# Fitting a minibinder to Rpo7

How can a small helical protein cover a patch of oily and aromatic side chains while satisfying the charges and backbone groups around it? That is the problem posed by this largely β-strand site on Rpo7, a DNA-directed RNA polymerase subunit from TACK group archaea.

Target: MFYRYRVVDIVNIKPKMFREDLQEAAWRQLRDKYVGLPHKDLGYVIMISRPKVDTFGKIIAEDGSSNHKAEFYVYSFKPVKGEVLEGTVVEIQNFGVFIRIAGADALAHKSVLMDDVVDINRVEKMVIGRKSRRILRVGDVVRGRVVDVALPKKNSLMKIALYMKSPYLGKIEWIMDNIYGQKVEAGGEEK

Starting binder: QIKINLNAFAEIIKSGDLGEEEIKKLILEIVYRQMLIIEASDLSDEEKKRLMKNLSSFAADVLEQ

Modelled complex:
């Protein structure tokens, strides 16, 4: 699910950056701090708005830097149990497949990849269904249902467990064959 | 059509060269793709409605900026 948060934070401006525009320096620092990173309370940060930066700074005696209050929106994503997500296969192991979703790696166990018994070929880095002969490789786009979400520890990636064993889930080409291939054949008899 | 999901967006944003309006458009494309994923799923009508409401509200928030 997707969220917007109103956030107040402190931007530290070093003396070497005082010649720069304050608003642009703060904007760059806050993007580097938040965008594309997991946050314990915010989730995966997709983007932030341009901050409203207080021009009155507090000088830090130790290094002469200036602290400025900044107010902005954070746009984030948090996986929730039961939703359907799309990601890319990034790794294949003997126990399952890792799927990248928004900078976090989800795990789908080999028993829930498809409605088939699978063989994992580590040399060819692929999964093959024994009966279906369906193939899953690194780089494939897949859809999975979220079955578990472990809360991230500070500065750690979120843990997501996926389920892909359904006609409506798995590799995109499998879904298209399951849903539209069967419907097209059933409807095409009259044509 | 460019098919953008959250993973593809994360890679594009990591490069760091897009303007605010381009980033906003990409976020709205992610929202649209997620709406298509949910509608095509076997989720219950109540689950689909809840998730669509979240996506529509989020899209409105993005457009407000």

All structures and binding effects here are computed predictions, not laboratory observations. Each step mutates the template, the best design so far. Mutated residues belong to the binder, and the partners they touch belong to the target.

## Aspartate 42 to leucine, leucine 43 to tyrosine, glutamate 64 to tyrosine

Asp42 touches target Tyr168, Leu43 meets Val84, and Glu64 forms a salt bridge with Arg4. Is this change favourable?

It is predicted to be neutral, so the template stays. Leu42 hydrogen-bonds through its backbone to Arg145, and Tyr43 bonds to Val84's backbone, perhaps offsetting the lost salt bridge.

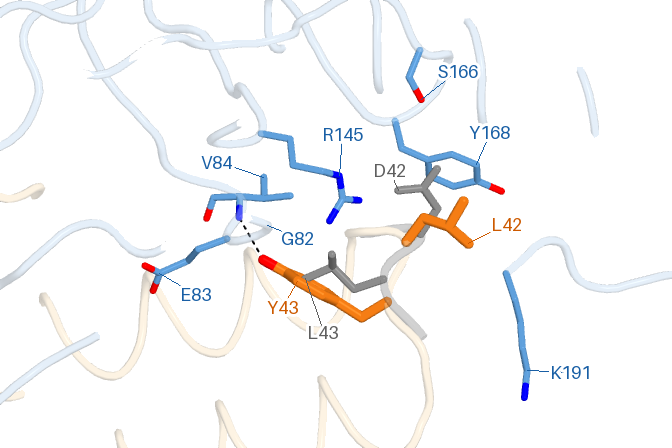
Leucine 43 to tyrosine and aspartate 42 to leucine near target Val84 and Arg145, with old side chains gray, new ones orange and target residues blue. Here and below, any dashes link polar atoms that lie close in one sampled model; the text follows the consensus of the predictions, so the two can differ.

## Asparagine 54 to tyrosine, aspartate 61 to serine, glutamine 65 to arginine

Asn54 hydrogen-bonds to target Phe2's backbone, Asp61 pairs with Arg4, and Gln65 touches Tyr73. Is the result stronger or weaker?

Weaker, by prediction. Tyr54 keeps the backbone bond, but Ser61 cannot form the salt bridge and Arg65 finds no steady partner. A more positive helix end may suit Arg4 poorly.

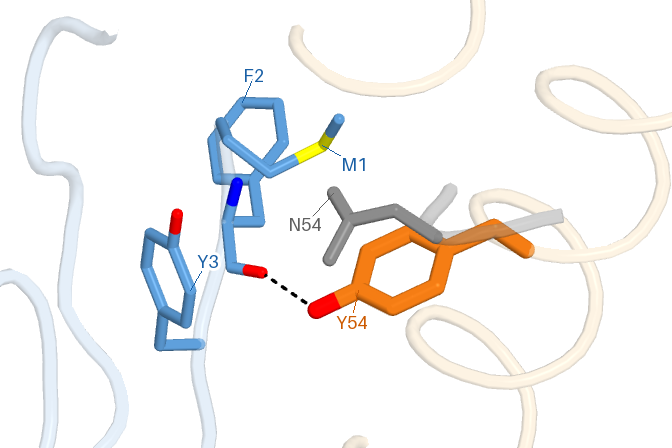
Asparagine 54 to tyrosine beside target Met1, Phe2 and Tyr3.

## Glutamate 20 to glycine, isoleucine 23 to proline, isoleucine 37 to leucine

Glu20 pairs with target Arg50, Ile23 touches Met47, and Ile37 meets Val84, Glu86 and Arg143. What happens to binding?

Predicted binding falls sharply, and the binder cannot be placed reliably. Glycine and proline may destabilize its second helix.

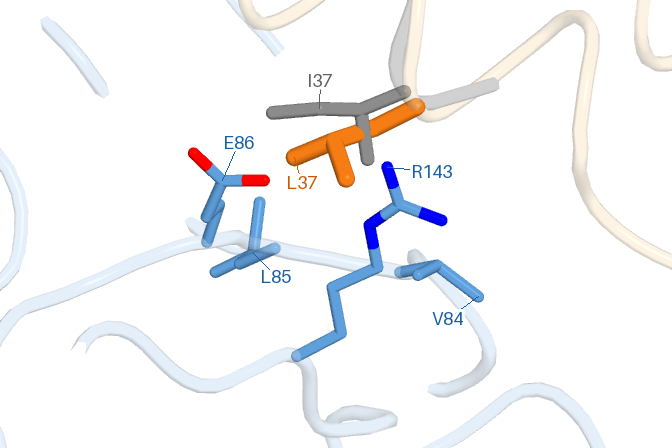
Isoleucine 37 to leucine near target Val84, Glu86 and Arg143.

## Isoleucine 13 to valine, leucine 55 to phenylalanine, phenylalanine 58 to tyrosine

Ile13 touches target Val35, Leu55 meets Phe2, and Phe58 nestles among Phe2, Tyr3 and Tyr75. Does binding survive intact?

No, it is predicted to weaken greatly. Those contacts all persist, so they do not explain the loss, though crowding around Phe2 is possible.

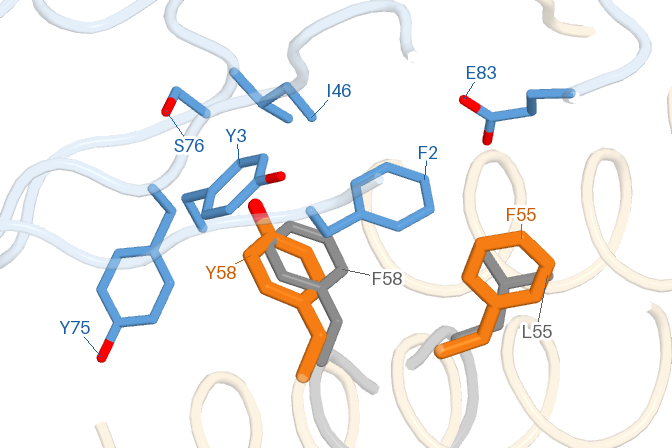
Phenylalanine 58 to tyrosine and leucine 55 to phenylalanine around target Phe2.

## Isoleucine 27 to tyrosine, isoleucine 30 to tyrosine, aspartate 61 to glutamine

Ile27 covers target Ile46 and Met47, Ile30 touches Phe2, and Asp61 pairs with Arg4. Is this variant better, worse or the same?

Far worse, as modelled. Tyr27 loses its partners, and the salt bridges from binder positions 20 and 61 disappear. The rings may be too bulky for the helix to settle.

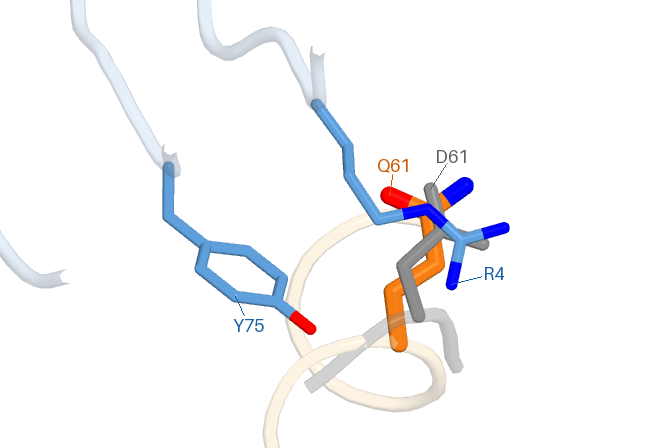
Aspartate 61 to glutamine beside target Arg4 and Tyr75.

## Isoleucine 30 to methionine, leucine 51 to phenylalanine, glutamine 65 to glutamate

Ile30 touches target Phe2, Leu51 meets Met1 and Glu83, and Gln65 rests on Tyr73. Should these mutations be avoided?

No, they boost predicted binding, and all three enter the template. Met30 keeps Phe2, Phe51 adds Val80 and Gly82, and Glu65 touches Met47 and hydrogen-bonds to Tyr75. Broader packing and the new bond may both help.

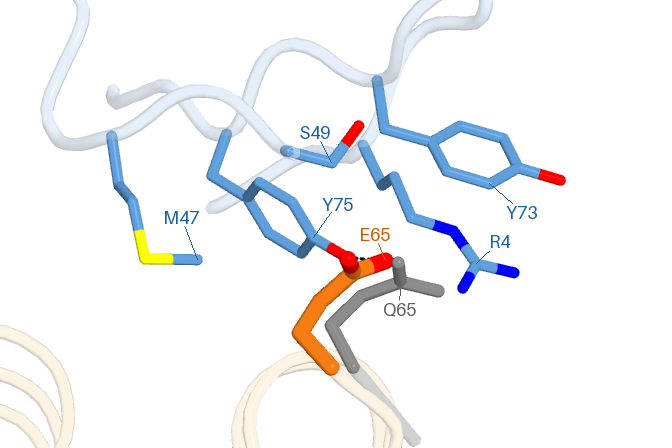
Glutamine 65 to glutamate near target Met47, Tyr73 and Tyr75.

## Asparagine 5 to proline, leucine 6 to methionine, arginine 50 to tyrosine

Asn5 hydrogen-bonds to target Glu86, Leu6 touches Phe2, Phe77 and Ala102, and binder Arg50 meets Met1. Is this a favourable change?

No, the prediction is unfavourable. Met6 and Tyr50 keep the same partners, but Pro5 loses Glu86 and binder Asn7 loses its bond to Ala102, possibly loosening the first helix's hold.

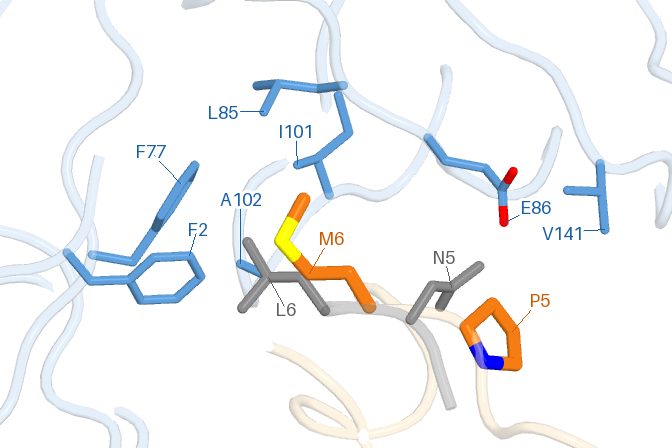
Leucine 6 to methionine and asparagine 5 to proline near target Phe77 and Glu86.

## Leucine 6 to methionine, isoleucine 37 to valine, arginine 50 to tyrosine

Leu6 sits against target Phe2, Phe77 and Ala102, Ile37 against Val84, Glu86 and Arg143, and binder Arg50 against Met1. Would this bind more strongly or more weakly?

More weakly, by prediction. Val37 and Tyr50 retain their partners, but Met6 only grazes the target. Binder Asn5 and Asn7 lose their original hydrogen bonds, again suggesting a disturbed first helix.

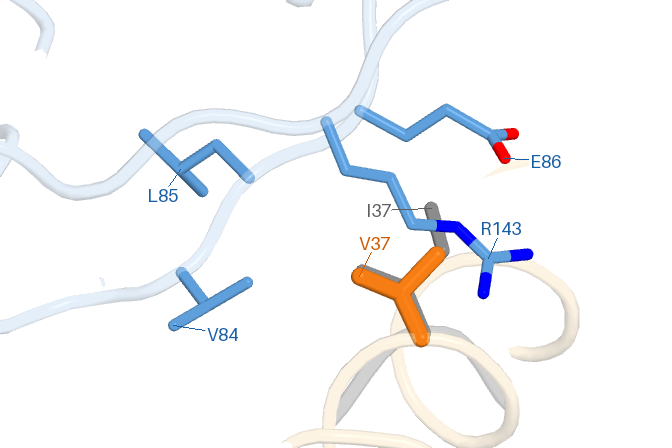
Isoleucine 37 to valine beside target Val84, Leu85 and Glu86.

## Leucine 6 to methionine, asparagine 7 to glutamate, arginine 50 to tyrosine

Asn7 hydrogen-bonds to target Thr88 and Ala102's backbone, while binder Leu6 and Arg50 start as above. What happens to binding?

It is expected to drop. Glu7 gains a salt bridge with Arg100, which apparently cannot repay the lost hydrogen bonds, though the recurring Met6 and Tyr50 could also be responsible.

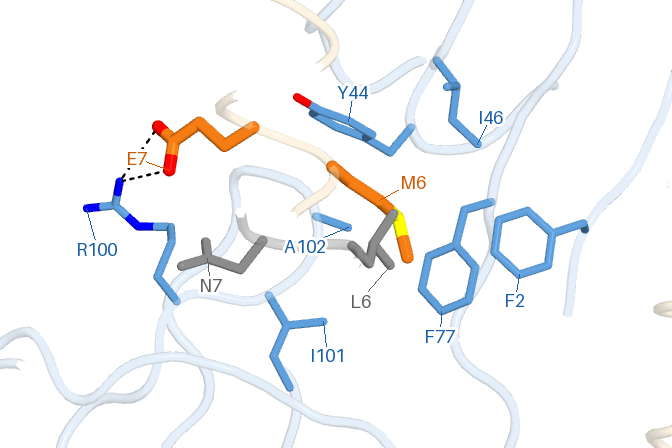
Leucine 6 to methionine and asparagine 7 to glutamate near target Phe77 and Arg100.

## Asparagine 5 to aspartate, leucine 55 to asparagine, glutamate 65 to glutamine

Asn5 bonds to target Glu86, Leu55 touches Phe2, and Glu65 bonds to Tyr75. Does binding come through intact?

No, modelled binding weakens. Gln65 keeps its bond, so the likelier costs are repulsion between Asp5 and Glu86 and a polar Asn55 against Phe2.

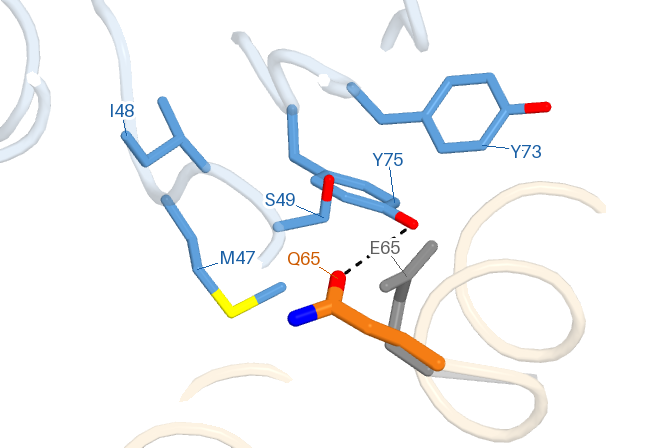
Glutamate 65 to glutamine beside target Ser49 and Tyr75.

## Isoleucine 13 to valine, phenylalanine 51 to asparagine, phenylalanine 58 to leucine

Ile13 brushes target Val35, Phe51 spans Met1, Val80, Gly82 and Glu83, and Phe58 meets Phe2, Tyr3 and Tyr75. Is this better than the template, worse or the same?

Far worse, as computed. The binder shifts, Asn51 keeps only Met1, and Leu58 trades Tyr3 for Arg4. Removing both rings probably undermines the third helix's packing.

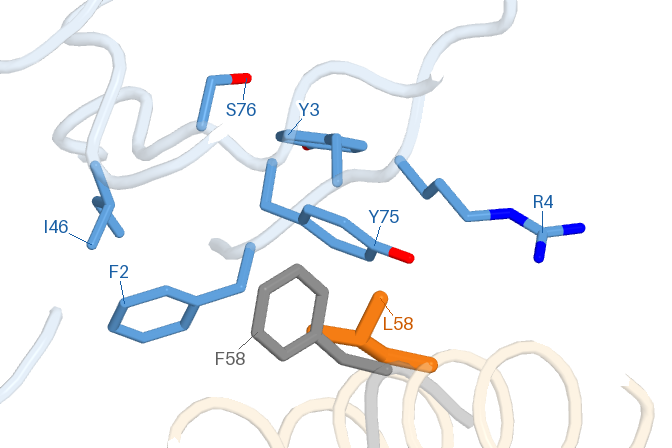
Phenylalanine 58 to leucine among target Phe2, Tyr3 and Tyr75.

## Asparagine 5 to glutamate, alanine 40 to leucine, serine 41 to methionine

Asn5 bonds to target Glu86, Ala40 skims Arg143 and Tyr168, and Ser41 touches Val84. Should this combination be avoided?

Yes, predicted binding drops steeply. The binder moves, Glu5 has no steady partner, and binder Leu6 loses its packing. Leu40 and Met41 gain no partners, so their bulk may simply displace the binder.

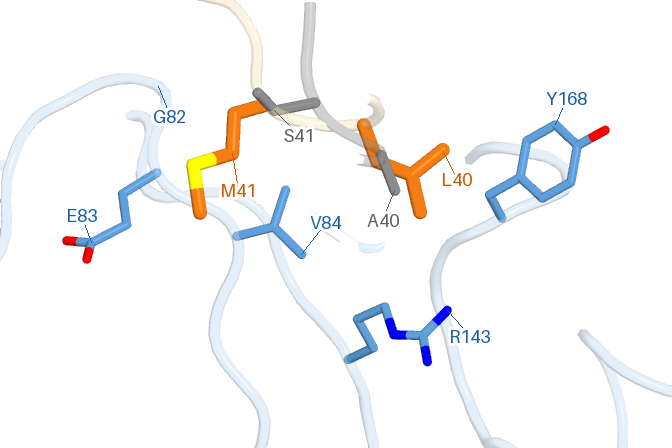
Serine 41 to methionine and alanine 40 to leucine near target Val84 and Tyr168, with the old binder overlaid on the new pose.

## Phenylalanine 9 to valine, methionine 30 to glutamate, aspartate 42 to tyrosine

Phe9 touches target Ile46, Met30 meets Phe2, and Asp42 hydrogen-bonds to Ser166. Is the change favourable?

No, it is predicted to be highly unfavourable. Tyr42 gains a backbone bond to Arg145, but Val9 scarcely reaches Ile46 and Glu30 leaves Phe2. A charge in this oily region is probably costly.

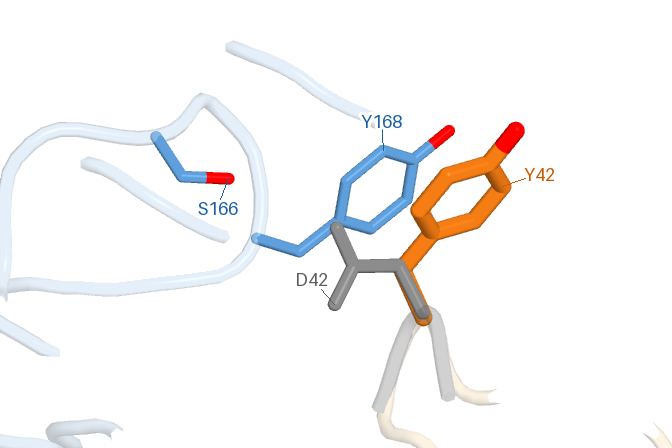
Aspartate 42 to tyrosine beside target Ser166 and Tyr168.

## Isoleucine 27 to threonine, leucine 55 to alanine, glutamate 64 to asparagine

Ile27 covers target Ile46 and Met47, Leu55 touches Phe2, and Glu64 pairs with Arg4. Is the result stronger or weaker?

Stronger, by prediction, and all three mutations join the template. Asn64 gives up the salt bridge, while Thr27 and Ala55 keep their partners. Binder Met30 now reaches Ile46 and binder Val31 reaches Phe2, suggesting that smaller neighbours permit a closer fit.

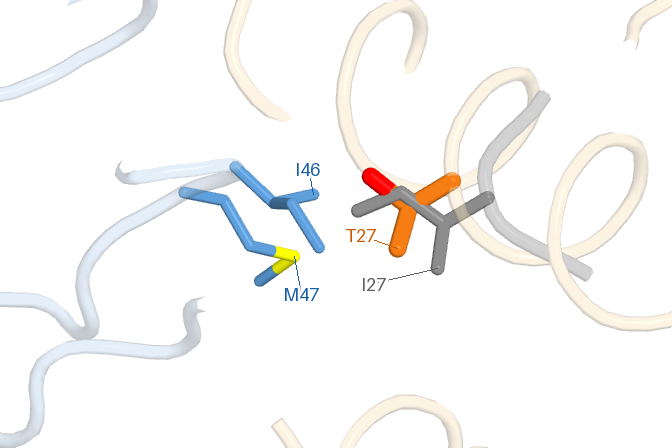
Isoleucine 27 to threonine against target Ile46 and Met47.

## Phenylalanine 51 to leucine, asparagine 54 to glutamate, valine 62 to methionine

Phe51 spans target Met1, Val80, Gly82 and Glu83, Asn54 bonds to Phe2's backbone, and Val62 touches Met47 and Tyr75. What happens to binding?

Computed binding falls greatly. Met62 keeps its partners, but Leu51 retains only Met1 and Glu54 loses the backbone bond. Both losses probably loosen the grip on the target's first strand.

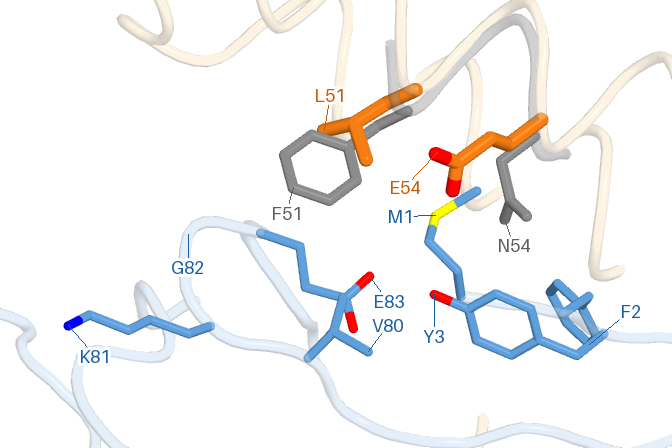
Phenylalanine 51 to leucine and asparagine 54 to glutamate near target Met1 and Phe2.

## Leucine 6 to phenylalanine, asparagine 7 to aspartate, glutamate 65 to glutamine

Leu6 touches target Phe77 and Ala102, Asn7 bonds to Thr88, and Glu65 meets Met47, Ser49 and Tyr75. Does binding survive intact?

No, it is predicted to weaken. Phe6 trades Phe77 for Tyr44, Asp7 trades its hydrogen bond for a salt bridge with Arg100, and Gln65 leaves Met47. The first helix may sit less well.

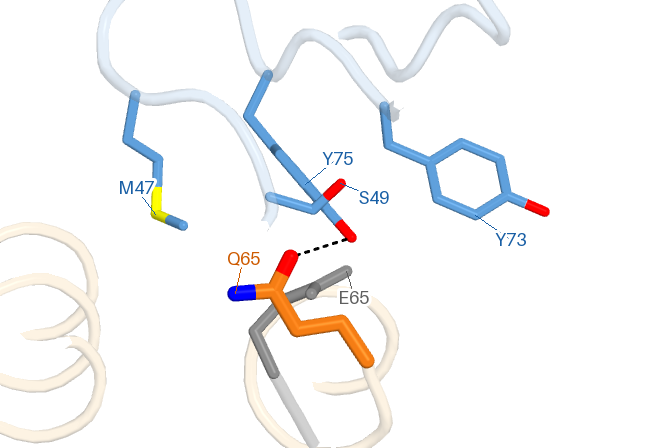
Glutamate 65 to glutamine near target Met47, Ser49 and Tyr75.

## Leucine 6 to phenylalanine, glycine 19 to serine, methionine 30 to glutamine

Leu6 meets target Phe77 and Ala102, Gly19 has no steady partner, and Met30 covers Phe2 and Ile46. Is this variant better, worse or the same?

Worse, as modelled. Phe6 touches more of the target, but binder Asn5 loses Glu86 and Gln30 makes only glancing contact. Glutamine's amide is probably a poor substitute for oily methionine.

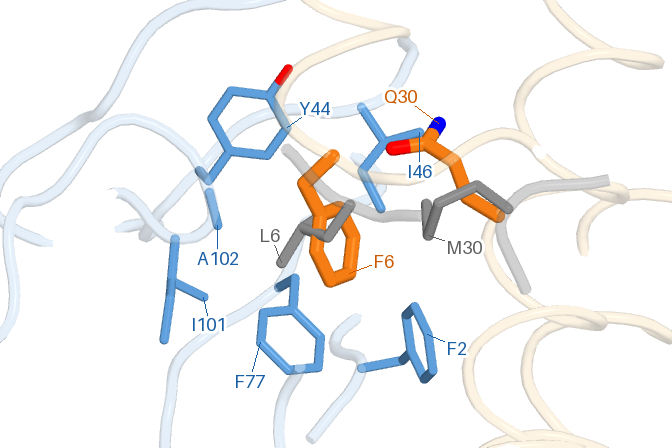
Leucine 6 to phenylalanine and methionine 30 to glutamine around target Phe2, Ile46 and Phe77.

## Phenylalanine 9 to asparagine, asparagine 54 to threonine, phenylalanine 58 to valine

Phe9 covers target Tyr44 and Ile46, Asn54 bonds to Phe2's backbone, and Phe58 touches Phe2, Tyr3, Ile46 and Tyr75. Should these mutations be avoided?

Yes, expected binding drops. Asn9 disengages, Thr54 lacks the backbone bond, and Val58 misses Ile46. Any of these losses could contribute.

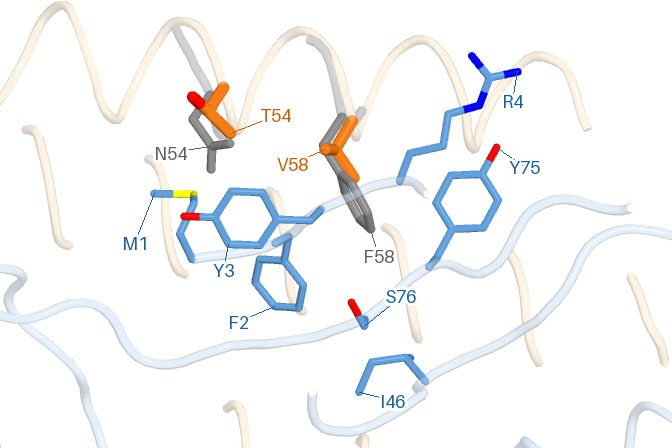
Phenylalanine 58 to valine and asparagine 54 to threonine near target Phe2 and Tyr75.

## What Rpo7 asks of a binder

The best design carries Thr27, Met30, Phe51, Ala55, Asn64 and Glu65. It is predicted to bind far better than the starting binder, with a confidently modelled interface.

Final binder: QIKINLNAFAEIIKSGDLGEEEIKKLTLEMVYRQMLIIEASDLSDEEKKRFMKNASSFAADVLNE

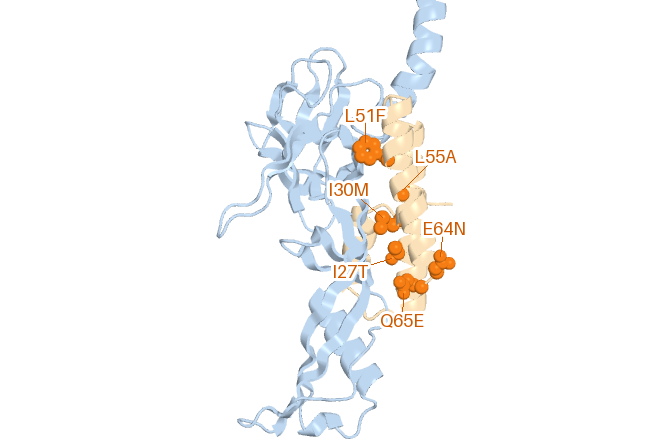
The final complex, with the target pale blue, the binder pale orange and mutated side chains as orange spheres.

Because mutations come in groups, individual preferences are inferences. The predictions favour hydrophobic cover over target Phe2, Ile46 and their surroundings, supplied by binder Leu6, Phe9, Met30, Phe51 and Phe58, with small side chains at 27 and 55.

Around that core, they favour asparagines at binder positions 5, 7 and 54, hydrogen-bonded to target Glu86, Thr88 and the Phe2 backbone respectively. Binder Glu20 and Asp61 pair with target Arg50 and Arg4, and Glu65 bonds to target Tyr75, while the salt bridge from position 64 appears dispensable.

The predictions disfavour combinations that put glycine and proline in the second helix, a polar side chain at 30, rings at 27, 30 or 55, or acids at 5 or 7, as well as those that replace Leu6, Phe9, Phe51 or Phe58.